# Shaping a nanobody against a BON domain-containing protein

The target is a BON domain-containing protein, or possibly a single domain of it. Its binding site runs along a helix, through a loop and onto a strand.

Target sequence: MRYEIRVDGHMSETLAKAFPELDHVVMSGQTVLYGSVIDEAQLFGLLARCQSLGLHVLEMRQVPE

The binder is a nanobody (VHH), starting from this sequence: DVQLVESGGGLVQAGGSLRLSCAASGFTFSDYWMYWGRQAPGKGREWVSGIQWSGSFTAYASSVKGRFTISRDNAKNTLYLQMNNLKPEDTALYYCARLTDSDQFYFSDSSFHWGQGTQVTVSS

In silico complex, binder last:
């Protein structure tokens, strides 16, 4: 399953290292985390990590394969 | 100190609806994302849904998307799960959850405060 998680703000390189499971791209004041997610336990774990780091999640979408 | 008390479970026919509530206390509810999980007999606990502080972002497991709606009322410190078009495979003990303050990167069952759960049983 492939997902994109769009976060408000520019994610620093240090903060991006907290998501080794995903790639990221910074654009126009937002950061998109993206990649393959093994199962929904991993997906909700990634969401909990966003919460714990204080990230403002704007959108999450499953990307068509 | 953190307390999460689920209610609203029961026995329902397939195709029916239930609304679960989770009363939260012992923390500032509006500062936390809230989650629903469930555990079917003989299975591990699985995630159902999550909701951001304000309610502006919600997430759902694929098995419940389009049927379940998570919501929150920050003035009442209450989390909700509206469950529609229930199926026998939705039969489980349903828990609300809040992330503990101690874990930062890798999360397991012990990373969350869990309520005691409310039983939902869907008959065919």
């Amino acid at each position: 399953m492939r997902y994109e998680i769009r976060v408000d703000g520019h994610m620093s390189e240090t903060l991006a290292k907290a998501f080794p499971e995903l790639d990221h791209v910074v654009m126009s004041g937002q950061t998109v985390l993206y990649g393959s997610v093994i199962d929904e336990a991993q997906l909700f774990g990634l969401l909990a990590r966003c919460q714990s780091l204080g990230l403002h999640v704007l959108e999450m979408r499953q990307v068509p394969e | 100190d953190v307390q999460l008390v689920e209610s609203g479970g029961g026995l329902v026919q397939a195709g029916g609806s239930l609304r679960l509530s989770c009363a939260a206390s012992g923390f500032t509810f509006s500062d936390y994302w809230m989650y629903w999980g469930r555990q079917a007999p003989g299975k591990g606990r699985e995630w159902v849904s999550g909701i951001q502080w304000s309610g502006s972002f919600t997430a759902y497991a694929s098995s419940v998307k389009g049927r379940f709606t998570i919501s929150r009322d920050n003035a009442k410190n209450t989390l909700y799960l509206q469950m529609n078009n229930l199926k026998p495979e939705d039969t489980a003990l349903y828990y609300c959850a809040r992330l503990t303050d101690s874990d930062q990167f890798y999360f397991s069952d012990s990373s969350f405060h869990w309520g005691q759960g409310t039983q939902v049983t869907v008959s065919s």

The target helix presents hydrophobic F44, L47 and A48 alongside polar E40, R49, Q51 and S52. Beyond it, H56 and V57 lie in the loop, and E59 and M60 on the strand. Numbering is sequential along each chain, not by an antibody scheme.

All structures and binding changes here come from computational prediction, not measurement. Each round makes one replacement in the template, meaning the best nanobody design so far.

## Round 1: Y35F

With Y35F in place, predicted binding is much weaker than for the template. Y35, in the binder's CDR1 loop, rests against target F44 and hydrogen-bonds to target Q51. Phenylalanine keeps the ring but lacks the hydroxyl, and the variant has no reliable bound position, which suggests that the hydrogen bond matters.

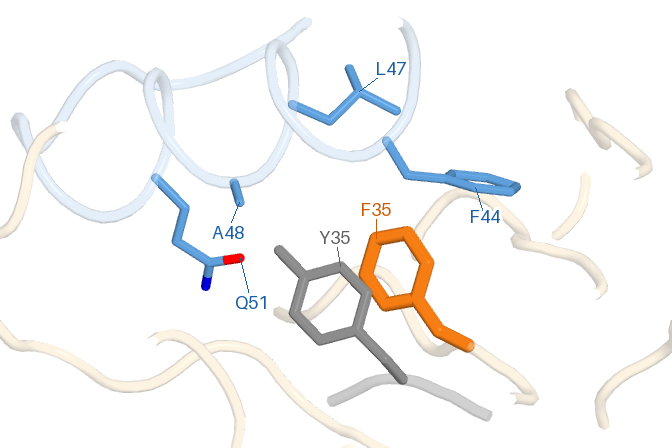
Y35F, with the old side chain in gray, the new one in orange and target F44, L47, A48 and Q51 in blue. The close-ups each come from a single predicted structure, whose polar contacts are dashed; the description keeps to bonds found in a majority of the models.

## Round 2: W33F

Within CDR1, the W33F replacement sharply decreases predicted affinity. The tryptophan lies across target L47, Q51 and V57, bridging helix and loop. With phenylalanine the complex becomes uncertain, perhaps because a single ring cannot cover the same span.

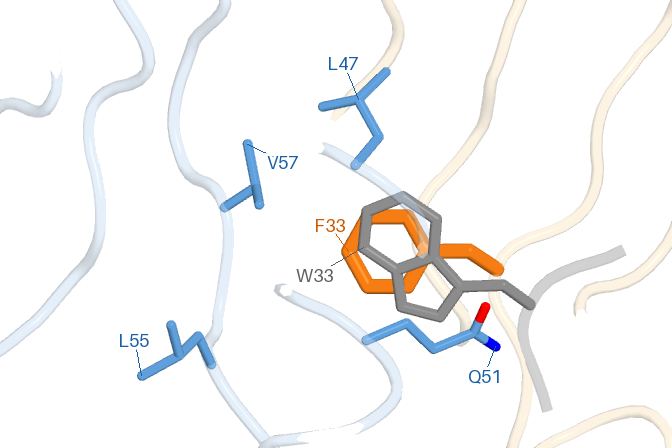
W33F beside target L47, Q51, L55 and V57.

## Round 3: F107R

After F107R, the binder is expected to hold the target far more loosely than the template does. F107 in CDR3 covers target G45, A48 and R49, where small residues leave room for a ring against the helix. Arginine yields no dependable pose. It would put a positive charge near target R49, probably a poor substitute for that flat, nonpolar surface.

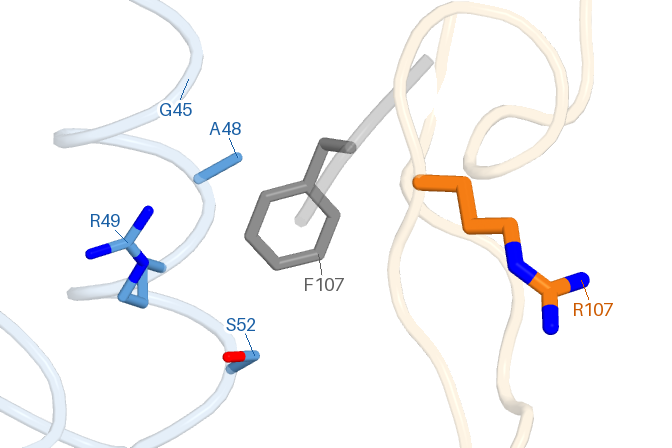
F107R laid onto the template's pose, with target G45, A48, R49 and S52.

## Round 4: F57M

With F57M in place, modelled binding is far weaker than for the template. F57 in CDR2 nestles among target L47, V57, E59 and M60. Methionine is also hydrophobic, yet the variant cannot be placed with confidence. The patch may need the shape of a rigid ring as well as its greasiness.

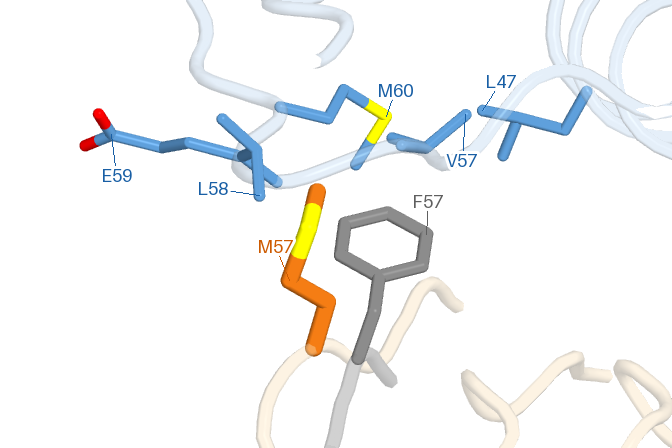
F57M among target L47, V57, L58, E59 and M60.

## Round 5: G50L

Within CDR2, the G50L replacement increases predicted affinity. Glycine has no side chain and only grazes target F44, whereas leucine presses against both F44 and L47. It likely fills an empty space beside the hydrophobic face of the helix, shielding that surface from water. L50 joins the template.

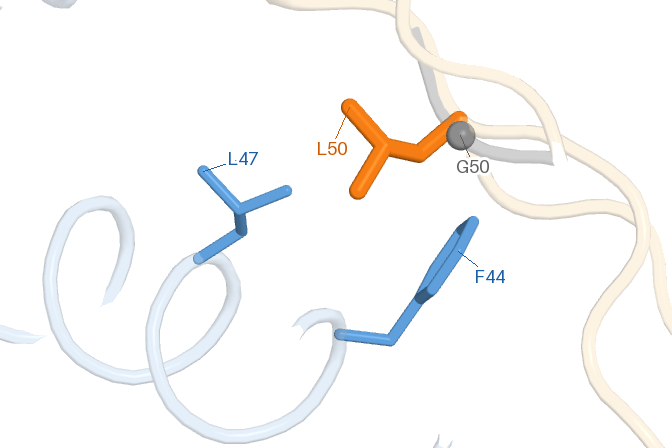
G50L next to target F44 and L47.

## Round 6: Q104N

After Q104N, the binder is predicted to grip much more loosely than the template. Q104 in CDR3 makes just a glancing contact with target S52. Asparagine keeps the amide on a shorter stem, but no convincing complex emerges. So light a contact does not explain so large a loss.

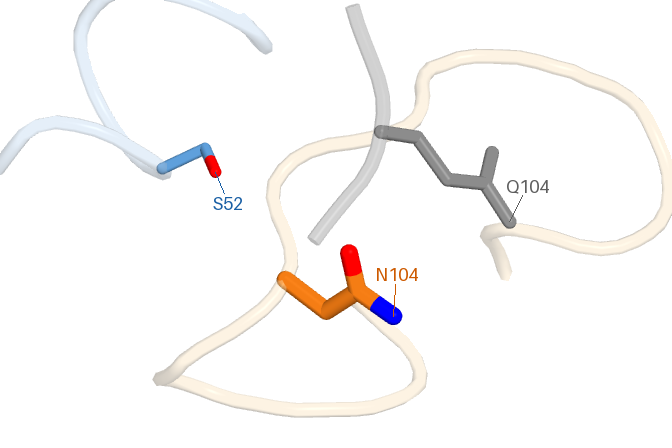
Q104N overlaid on the template's pose, near target S52.

## Round 7: F105H

With F105H in place, computed binding falls well below the template's. F105 in CDR3 leans on target A18 and R49, and its backbone hydrogen-bonds to R49. Histidine could in principle keep that bond, but the variant's placement is unresolved. Its smaller, more polar ring may pack too poorly to hold the loop there.

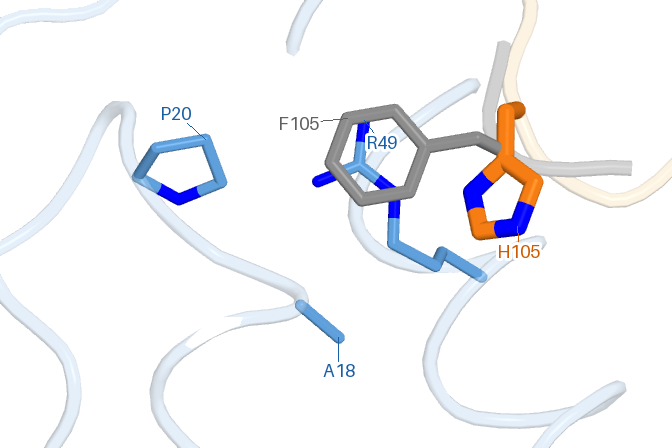
F105H with target A18, P20 and R49.

## Round 8: Y35S

Within CDR1, the Y35S replacement greatly lowers expected affinity. In the current template, Y35 contacts target A48 and hydrogen-bonds to Q51. Serine retains a hydroxyl but gives no trustworthy pose. Taken with Y35F, this suggests that the hydroxyl needs the reach of the tyrosine ring to meet its partner.

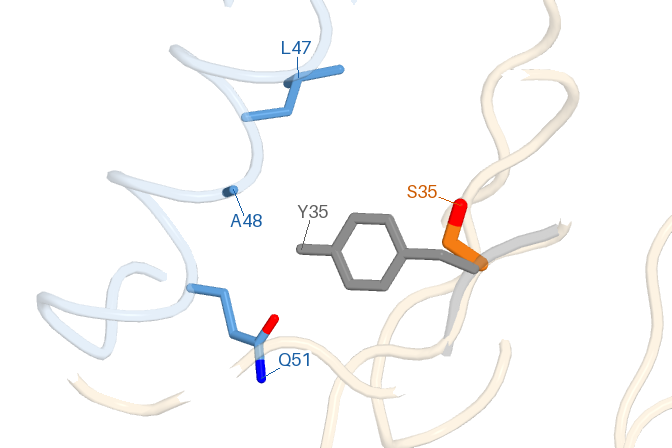
Y35S laid onto the template's pose, with target L47, A48 and Q51.

## Round 9: F105Y

After F105Y, the binder is predicted to hold on more tightly than the template does. Tyrosine preserves the contacts with target A18 and R49, including the backbone hydrogen bond, and also reaches target L53. Keeping the six-membered ring while extending its tip may improve the fit at the end of the helix. Y105 is carried forward with L50.

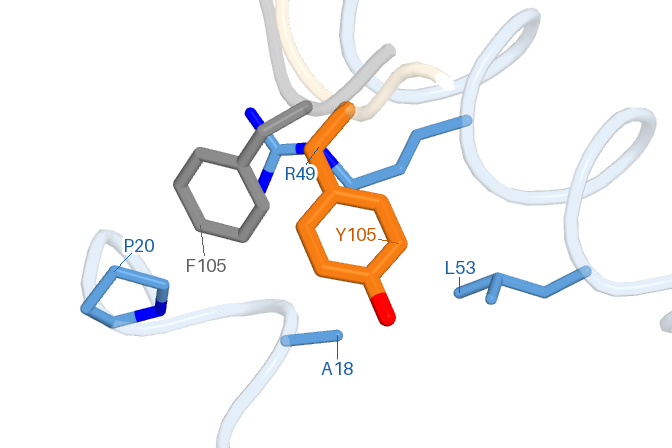
F105Y beside target A18, P20, R49 and L53.

## Round 10: W53H

With W53H in place, modelled binding is stronger than for the template. W53 in CDR2 merely brushes target H56 at this stage, and histidine makes no consistent contact with the target. The contacts do not account for the gain, though a smaller, more polar residue may suit the rim of the interface. H53 enters the template.

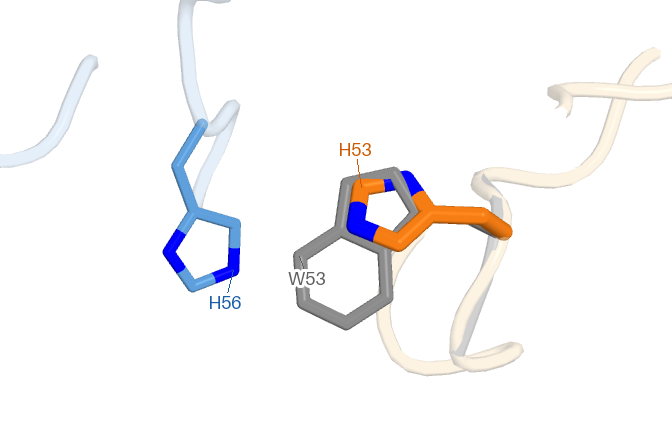
W53H near target H56.

## Round 11: Q52W

Within CDR2, the Q52W replacement steeply reduces predicted affinity. The binder's Q52 hydrogen-bonds to the backbone of target V57, an interaction that depends on distance and direction. Tryptophan leaves the binding mode in doubt, plausibly because it removes the amide and crowds the target loop.

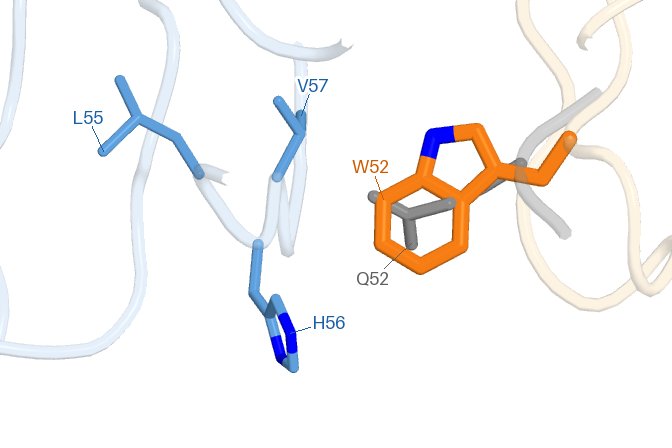
Q52W alongside target L55, H56 and V57.

## Round 12: L99N

After L99N, the binder's computed hold is far looser than the template's. L99 in CDR3 sits against target Q51 and S52, while asparagine only skims Q51. Although both partners are polar, they seem better served by leucine's close packing than by an amide.

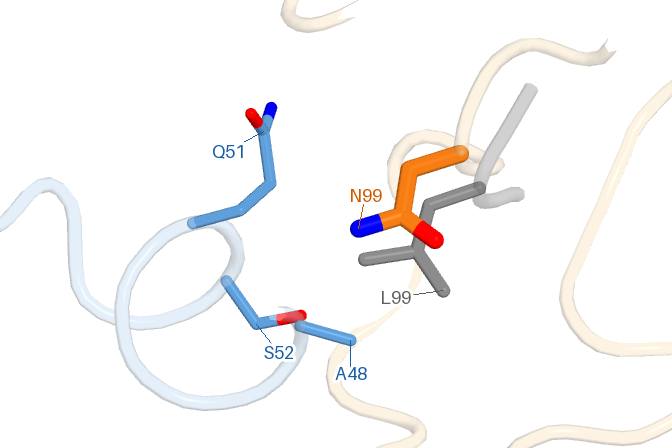
L99N facing target A48, Q51 and S52.

## Round 13: L99S

With L99S in place, binding is expected to be much weaker than for the template. Serine trades leucine's packing against target Q51 and S52 for a hydrogen bond to Q51, and binder Q52 gains one to target H56. These bonds apparently cannot make up for the lost nonpolar bulk.

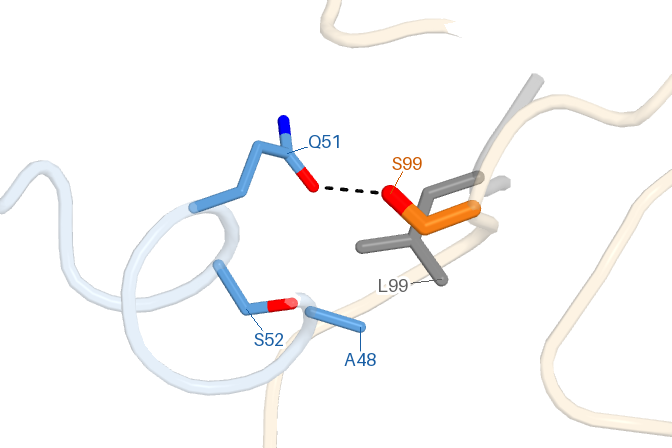
L99S with target A48, Q51 and S52.

## Round 14: F57L

Within CDR2, the F57L replacement greatly decreases modelled affinity. Leucine still meets target V57, E59 and M60 but loses L47, while binder F107 picks up a contact with target S52. Phenylalanine's value may lie in touching the helix and the strand at once.

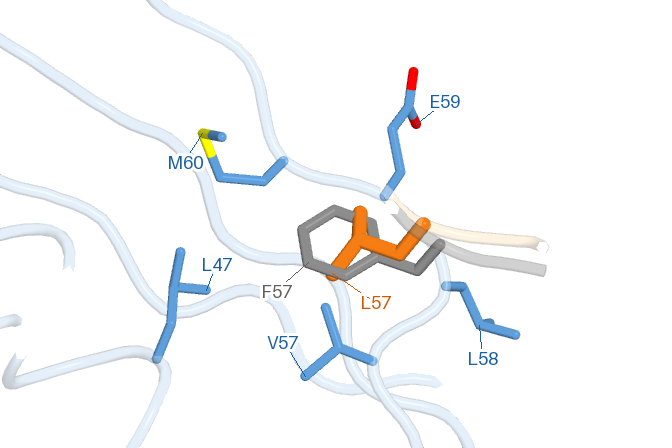
F57L among target L47, V57, L58, E59 and M60.

## Round 15: Y35L

After Y35L, the predicted grip is much looser than the template's. Y35's main contact here is its hydrogen bond to target Q51, which a leucine side chain cannot make. No clear bound arrangement results, again consistent with a need for a hydroxyl held at tyrosine's length.

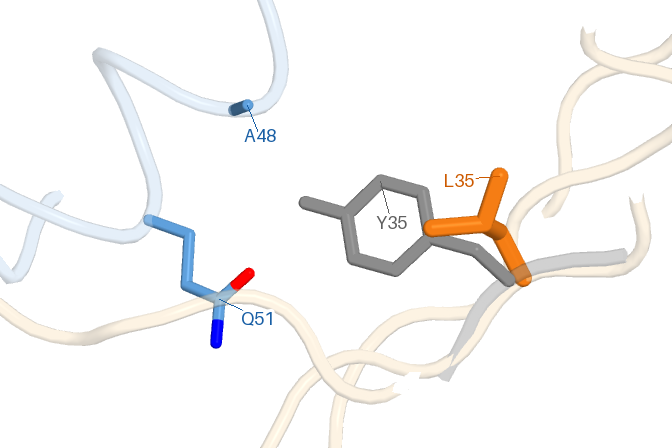
Y35L overlaid on the template's pose, with target A48 and Q51.

## Round 16: A59Y

With A59Y in place, computed binding is weaker than for the template. A59 in CDR2 lightly touches target F44, L47 and M60. Tyrosine packs against these and target L43 too, so added contact is no guarantee of improvement. One possibility is that its bulk disturbs the fit of neighboring binder residues.

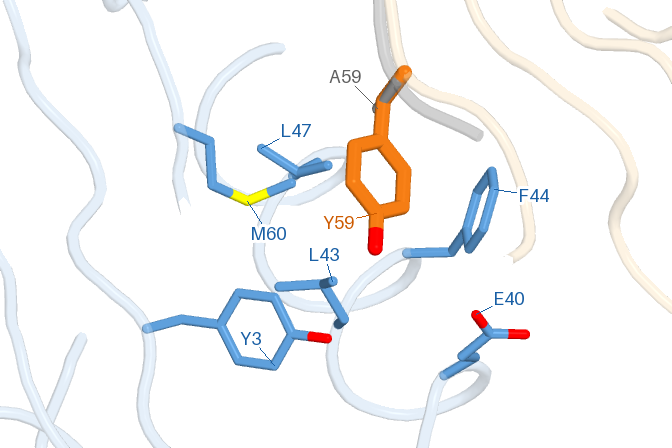
A59Y with target Y3, E40, L43, F44, L47 and M60.

## Round 17: Y105W

Within CDR3, the Y105W replacement lowers predicted affinity. In the current template, Y105 rests on target R49 and bonds to it through the backbone. Tryptophan keeps both interactions and adds target A18 and P20. No lost contact explains the decline, but the larger ring may fit less comfortably.

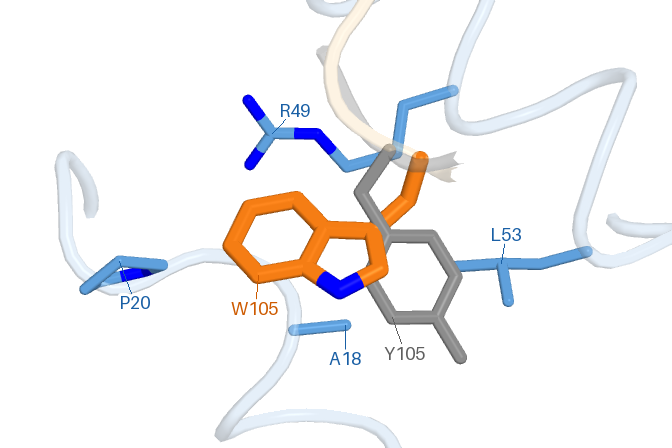
Y105W beside target A18, P20, R49 and L53.

## Round 18: F57W

After F57W, the binder is expected to hold on far more loosely than the template does. Phenylalanine fits among target L47, V57, E59 and M60, whereas tryptophan produces no credible docking. Together with the methionine and leucine variants, this points to a patch that selects for both size and shape.

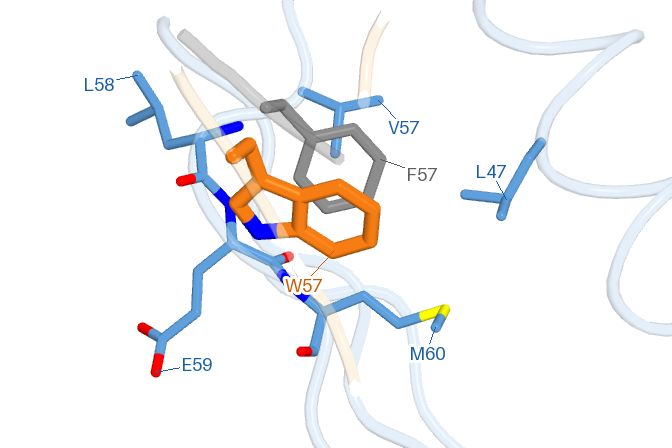
F57W among target L47, V57, L58, E59 and M60.

## Round 19: W33D

With W33D in place, predicted binding is far weaker than for the template. The broad ring covering target L47, Q51 and V57 gives way to a short, charged side chain, and the binder's position becomes uncertain. As with W33F, lost coverage is a likely cause, here compounded by a charge beside hydrophobic residues.

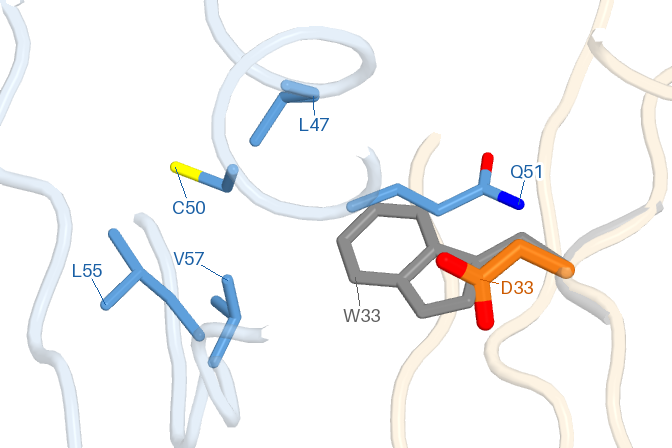
W33D laid onto the template's pose, with target L47, C50, Q51, L55 and V57.

## The resulting design

The best design in the series is the round 10 variant, carrying G50L, W53H and F105Y. Its predicted binding is far stronger than the starting design's, and confidence in its modelled interface is moderate.

Final sequence: DVQLVESGGGLVQAGGSLRLSCAASGFTFSDYWMYWGRQAPGKGREWVSLIQHSGSFTAYASSVKGRFTISRDNAKNTLYLQMNNLKPEDTALYYCARLTDSDQYYFSDSSFHWGQGTQVTVSS

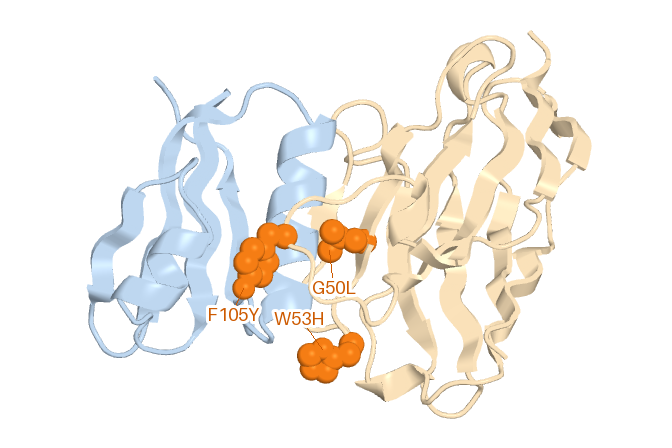
The whole final complex, with the target in pale blue, the binder in pale orange and the side chains changed by G50L, W53H and F105Y as orange spheres.

## What this target wants from a binder

The predictions favor a closely fitted hydrophobic center. Binder L50 covers target F44 and L47, the broad ring of binder W33 spans helix and loop, and binder F57 links helix and strand. In the binder's framework, W47 packs against target F44 and S62 hydrogen-bonds to target E40, although neither is varied here.

The favored polar contacts are specific: binder Y35 offers a hydroxyl to target Q51, and binder Q52 an amide to the backbone of target V57. In CDR3, the predictions prefer leucine at 99 against target Q51 and S52, tyrosine at 105 against target R49, and phenylalanine at 107 over target A48 and R49. They also favor the binder's H53 and Q104, for reasons the contacts leave open.

On the binder, the predictions argue against charge at 33 or 107, small polar residues at 99, smaller rings at 33 or 105, and oversized side chains at 52, 57, 59 or 105. Even conservative replacements at 35 and 57 are costly. Matching the shape of this site appears to count for more than simply touching more of it.